The binder covers a mostly helical surface of CheC, a chemotaxis protein from Methanosarcinaceae, where hydrophobic side chains lie among polar ones. It is a nanobody, and all three of its CDR loops reach the target.

Target sequence: MNIILDKFYYDALDEVGNIGMGNATTALSQLVGKSVSVSGSAFTLLGLNKISSDSEYNRVGAIVKVVGDLNGGFLLMLNQKHSESLSEMLLEQHESDGYMRRSVLVEVANILAGAYYNSLSKFLDLSVIPSIPIISEGSPDDLLKKCSKHFNGKIEHVIGLTTLFEIESEDQYQSMSGDMYMLIDSISMKTILNRIDAMRT

Starting nanobody: QGQLVESGGGLVQPGGSLRLSCADAGSFSNYVSMAWYRQAPGKERELVARIFFGGATNYADFVKGRFTISRDNAKSTLYLQMNSLKPEDTAMYYCARIVLGGGGLDTYWGQGTRVTVSA

Residues are numbered sequentially along each chain, not by an antibody scheme. All structures, and all gains and losses in binding, come from computation, with no measurement to confirm them. Each mutant is built on and compared with the reference, the best design up to that point.

## Position 52

What does F52L do in CDR2, where the phenylalanine rests against target L31 and E107?

It gives a predicted gain and becomes the reference. The leucine keeps the contact with E107 but not L31. A smaller hydrophobic side chain may fit more easily, though the contacts alone do not explain the gain.

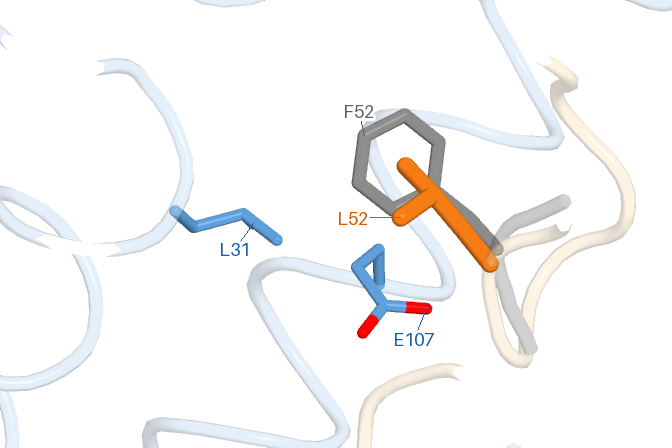
F52L beside target L31 and E107, with the old side chain gray, the new one orange and target residues blue. Only one of the repeated predictions is pictured each time, with dashes for its possible hydrogen bonds; the description keeps to bonds found in a majority of the models.

## Position 56

Binder A56 in CDR2 only grazes target M100 and S103. How does A56L fare?

Predicted binding is about the same, and the reference stays. The leucine reaches target L91, but this hydrophobic contact seems to add little on its own.

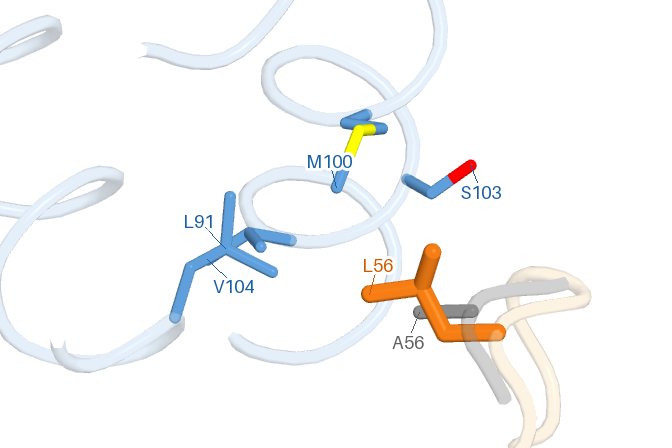
A56L with target L91, M100, S103 and V104.

## Histidine at 104

In CDR3, the backbone of G104 hydrogen-bonds to target N23. What follows from G104H?

The result is a large predicted loss, with no reliable placement on the target. The loop may depend on glycine's small size or on the backbone angles it allows.

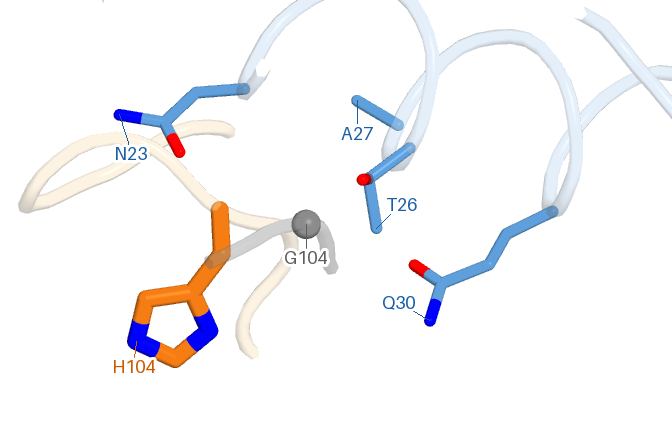
G104H with target N23, T26, A27 and Q30.

## Positions 56, 102 and 103

What about A56L+G102H+G103D? Binder A56 brushes target M100 and S103, both CDR3 glycines brush target N23, and G103 also skims target T26.

This mutant is a better predicted binder, and all three mutations carry forward. L56 meets target L91, H102 lightly touches target N23 and K122, and D103 hydrogen-bonds to target T26, whose hydroxyl suits a carboxylate. Since A56L alone changes little, the CDR3 pair probably matters, by itself or together with the leucine.

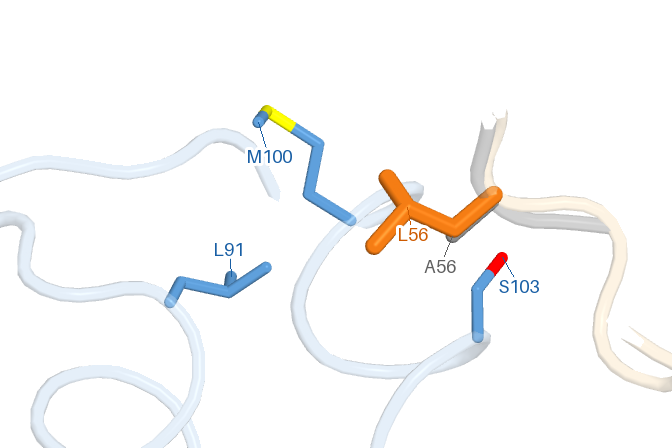
A56L with target L91, M100 and S103.

## Positions 32, 52 and 102

Binder V32 in CDR1 lies against target I111, L52 against target E107, and H102 just reaches target N23 and K122. How does V32N+L52E+H102T compare?

It is a far poorer predicted binder, with no dependable bound structure. The glutamate may repel E107, and asparagine is a poor partner for hydrophobic I111, but no single mutation can be blamed.

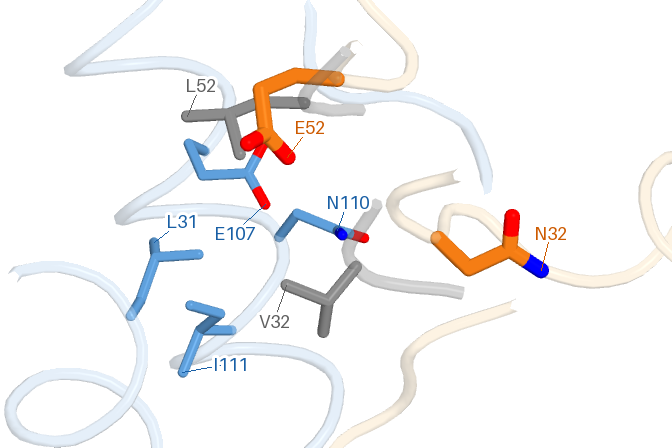
L52E and V32N, laid onto the earlier design's pose, with target L31, E107, N110 and I111.

## Asparagine at 104

What happens when G104N replaces the glycine whose backbone bonds to target N23?

A large predicted loss follows, and the binding position becomes uncertain. Asparagine can adopt some of glycine's unusual backbone angles, so the side chain itself may be disturbing the loop's fit.

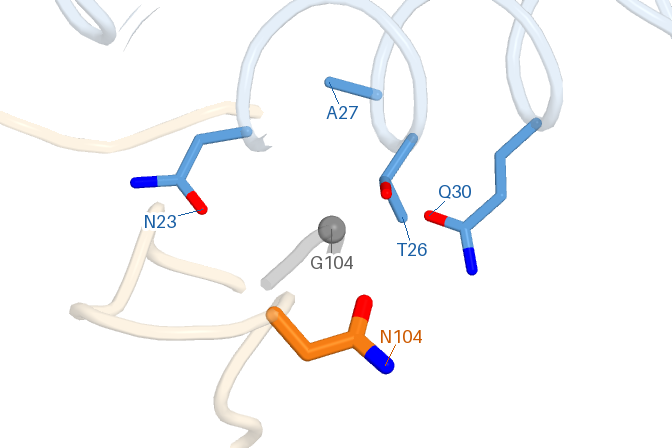
G104N with target N23, T26, A27 and Q30.

## Proline at 56

Binder L56 sits against target L91. What is the effect of L56P?

There is no clear predicted change, so leucine stays. Proline's ring contacts target L91, M100 and S103. With alanine, leucine and proline comparable in single swaps, this position appears tolerant of nonpolar shapes.

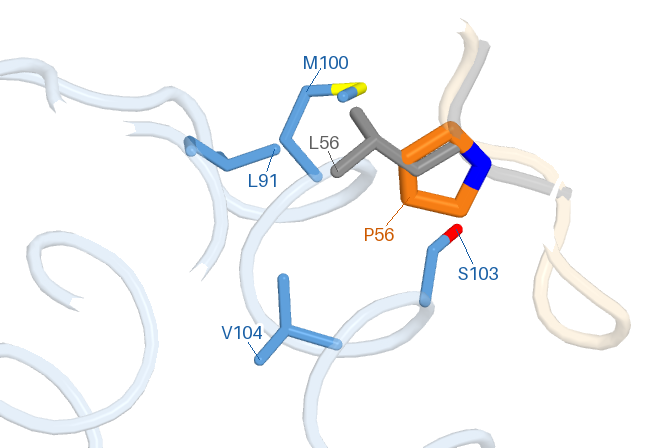
L56P with target L91, M100, S103 and V104.

## Positions 31, 56 and 104

The backbones of binder Y31 and G104 bond to target N110 and N23 respectively, while L56 touches target L91. Where does Y31V+L56V+G104L land?

It lands far below the reference in predicted binding, without a trustworthy pose. The earlier glycine replacements make G104L the likeliest cause, although neither valine is tested alone.

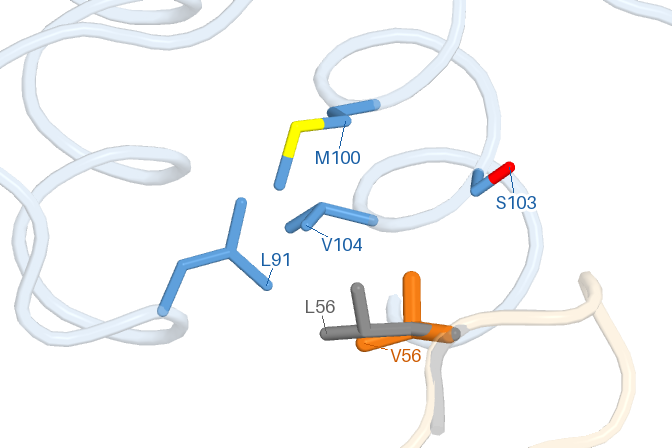
L56V with target L91, M100, S103 and V104.

## Positions 53, 54 and 105

What does F53L+G54S+L105F do? Binder F53 covers target V106, N110, I132 and P133, with a backbone bond to target E107. The G54 backbone bonds to target S103 and E107. Binder L105 lies on target A27, Q30 and L31, its backbone bonding to Q30.

The predicted loss is large, and no convincing complex emerges. Altering CDR2 and CDR3 together may unsettle two anchors, but there are no reliable contacts to show which matters.

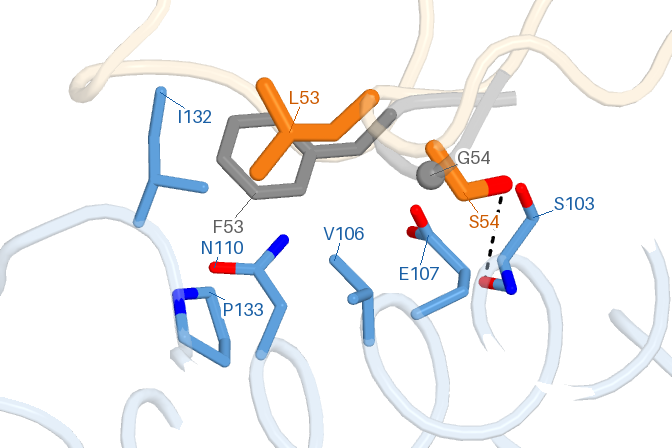
F53L and G54S with target S103, V106, E107, N110, I132 and P133.

## Positions 32 and 105

Binder V32 touches target I111, and L105 nestles among target A27, Q30 and L31 with its backbone bond to Q30. How does V32I+L105Y turn out?

It is a much poorer predicted binder that cannot be placed with confidence. Both side chains grow, so crowding is plausible. This mutant and the previous one share an aromatic residue at 105, though neither isolates it.

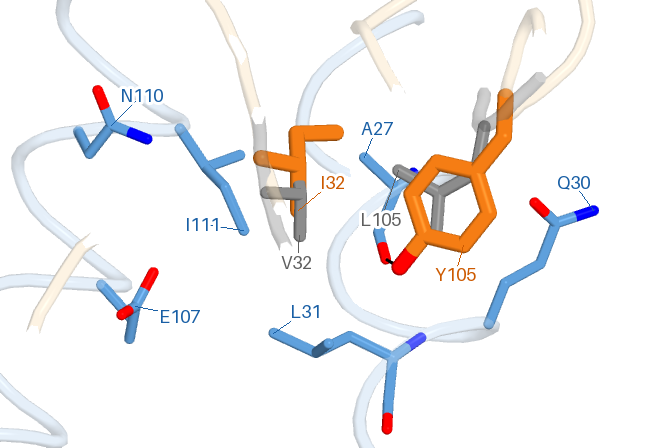
L105Y and V32I with target A27, Q30, L31, E107, N110 and I111.

## Positions 100 and 104

In CDR3, L100 lies over target G114 and A115, and G104 makes its backbone bond to target N23. What comes of L100V+G104N?

The pair brings a large predicted loss and leaves the pose unresolved. G104N does that alone, so little can be learned about the valine.

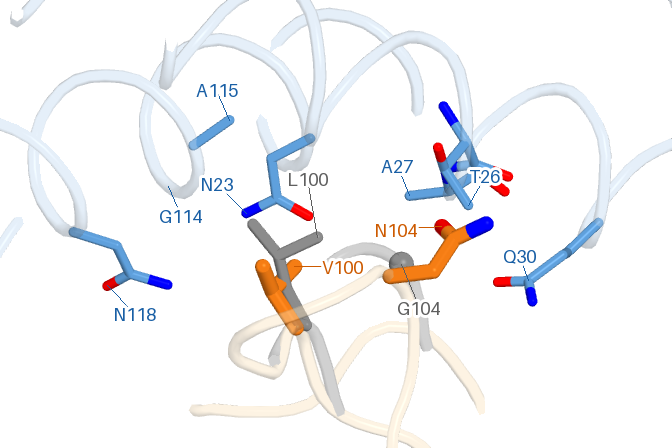
L100V and G104N, laid onto the earlier design's pose, with target N23, T26, A27, Q30, G114, A115 and N118.

## Positions 33 and 53

Binder S33 in CDR1 has no consistent target contact, while F53 spans target V106, N110, I132 and P133 and bonds through its backbone to E107. What does S33Y+F53L yield?

It yields a predicted gain and is the new reference. Y33 settles against target L31. L53 gives up I132 and P133 but keeps the other contacts, and binder L56 now presses on target S103. Covering hydrophobic L31 with an aromatic ring may be the benefit, though the two mutations are not separated. F53L is evidently tolerated in this pairing.

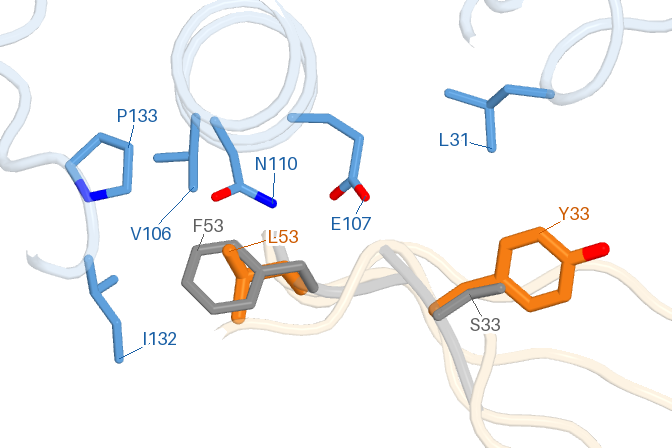
F53L and S33Y with target L31, V106, E107, N110, I132 and P133.

## Positions 33 and 104

With binder Y33 on target L31 and the G104 backbone bonded to target N23, how does Y33M+G104I do?

This is a far poorer predicted binder. M33 only skims L31, which binder V32 and R50 now contact, and I104 lies against target N23, T26 and A27. Binder G55 and G101 lose backbone bonds to target Y99 and N23 respectively, and binder L100 leaves target A115. A side chain at 104 may gain packing at the expense of the loop's fit, and losing the tyrosine may also contribute.

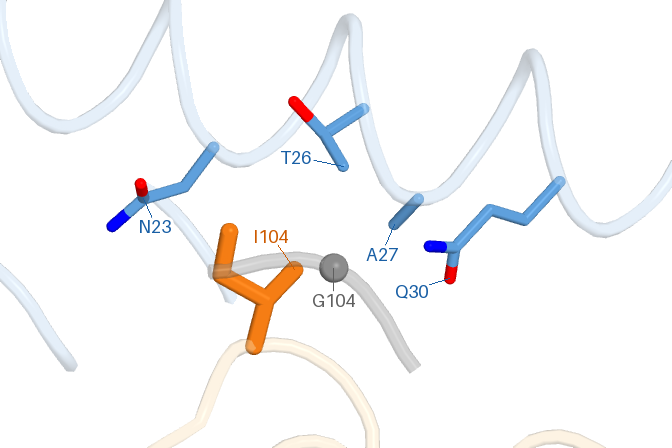
G104I with target N23, T26, A27 and Q30.

## Positions 50, 54 and 101

Binder R50 in CDR2 hydrogen-bonds to the backbone of target L31. The G54 backbone bonds to target S103 and E107, and that of G101 in CDR3 to target N23. What results from R50K+G54A+G101E?

A large predicted loss results. K50 hardly reaches L31, A54 trades its hydrogen bonds for contact with target S103 and V106, and E101 keeps the N23 bond. Binder L56 adds a backbone bond to target Y99, and L100 reaches target I111. The lost bonds or the new charge may outweigh these additions.

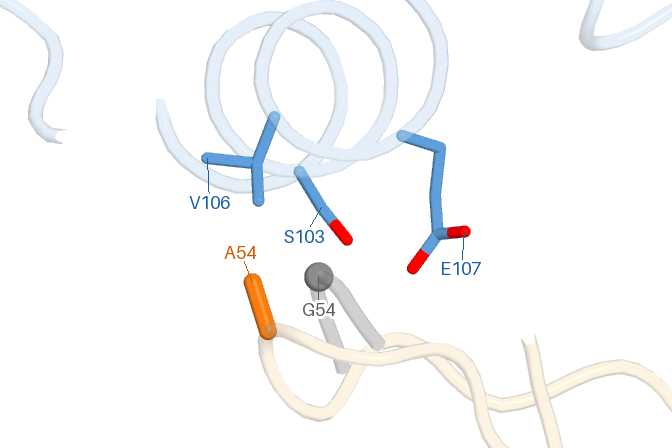
G54A with target S103, V106 and E107.

## Position 54

What does G54L do alone, given the glycine's backbone bonds to target S103 and E107?

Predicted binding is essentially unchanged, and the reference keeps glycine. L54 loses those bonds but lies against target R102, S103 and V106. Its backbone and that of binder L56 bond to target Y99, and L53 leans on target E107. These contacts appear to compensate, so added bulk at 54 is not enough to explain the earlier losses involving serine and alanine.

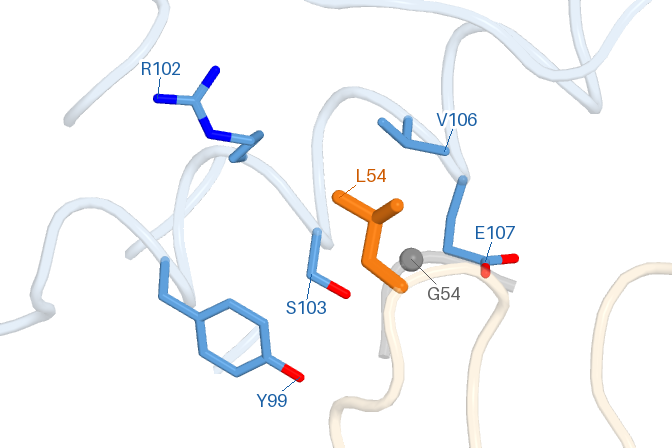
G54L with target Y99, R102, S103, V106 and E107.

## Positions 102 and 103

In the current reference, H102 rests on target K122, and D103 only grazes target N23 and T26. How does H102Q+D103Q compare?

The two designs are about level in predicted binding, and the reference stands. The glutamines make the same contacts, suggesting that neither the ring nor the negative charge is essential.

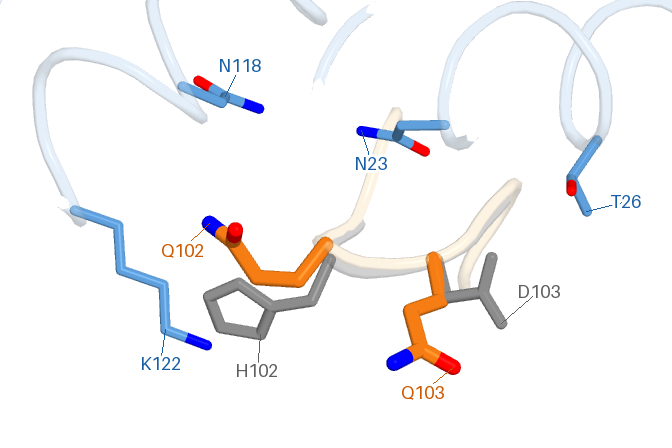
H102Q and D103Q with target N23, T26, N118 and K122.

## Positions 101 and 103

Binder G101 bonds through its backbone to target N23, and D103 brushes target N23 and T26. What is the effect of G101H+D103H?

The mutant is a poorer predicted binder and is not kept. Both histidines preserve those contacts, while binder L100 gains target I111 and L56 loses target S103. The contacts offer no clear cause, though both mutants that replace G101 show predicted losses, hinting that its flexibility helps.

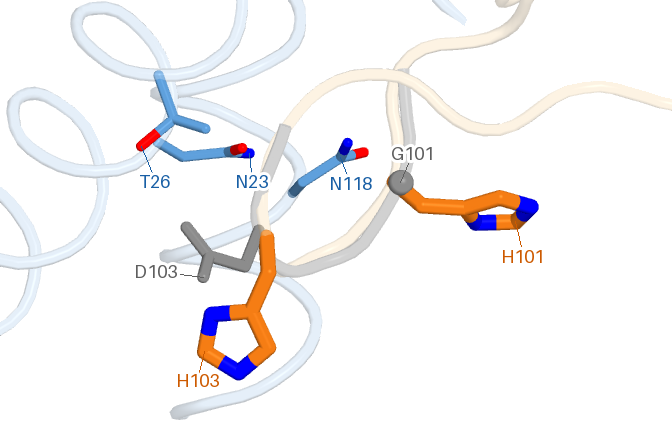
G101H and D103H with target N23, T26 and N118.

## What the predictions favor

The best design overall comes from the S33Y+F53L step and carries S33Y+F52L+F53L+A56L+G102H+G103D. It is a far better predicted binder than the start, with a confidently modelled interface.

Final nanobody: QGQLVESGGGLVQPGGSLRLSCADAGSFSNYVYMAWYRQAPGKERELVARILLGGLTNYADFVKGRFTISRDNAKSTLYLQMNSLKPEDTAMYYCARIVLGHDGLDTYWGQGTRVTVSA

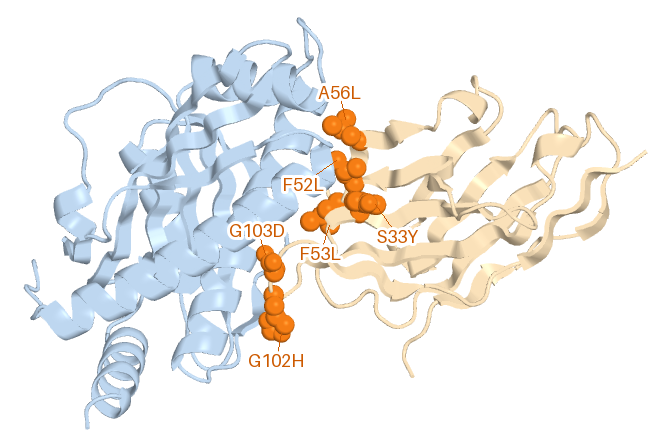
The whole final complex, with the target pale blue, the binder pale orange and side chains that differ from the start as orange spheres.

The predictions favor moderately sized hydrophobic side chains on this surface. In the final model, binder V32 covers target I111, L52 meets target L31 and E107, and L53 meets target V106 and N110. Binder L100 lies over target G114 and A115, and L105 against target A27 and Q30. A tyrosine at binder position 33 adds cover for target L31.

Hydrogen bonds, mostly involving backbone, hold the loops around this packing. Binder Y31 bonds to target N110, R50 to target L31, residues 53 to 55 to target Y99, S103 and E107, G101 and G104 to target N23, and L105 to target Q30. There is latitude for glycine or leucine at binder position 54, nonpolar residues at 56, and polar ones at 102 and 103.

The clearest thing to avoid is replacing binder G104, since every mutant that does so shows a large predicted loss. More tentatively, because the evidence comes from combined mutations, the predictions favor keeping R50, G101 and V32, and avoiding an aromatic residue at 105 or an acidic one at 52, next to target E107.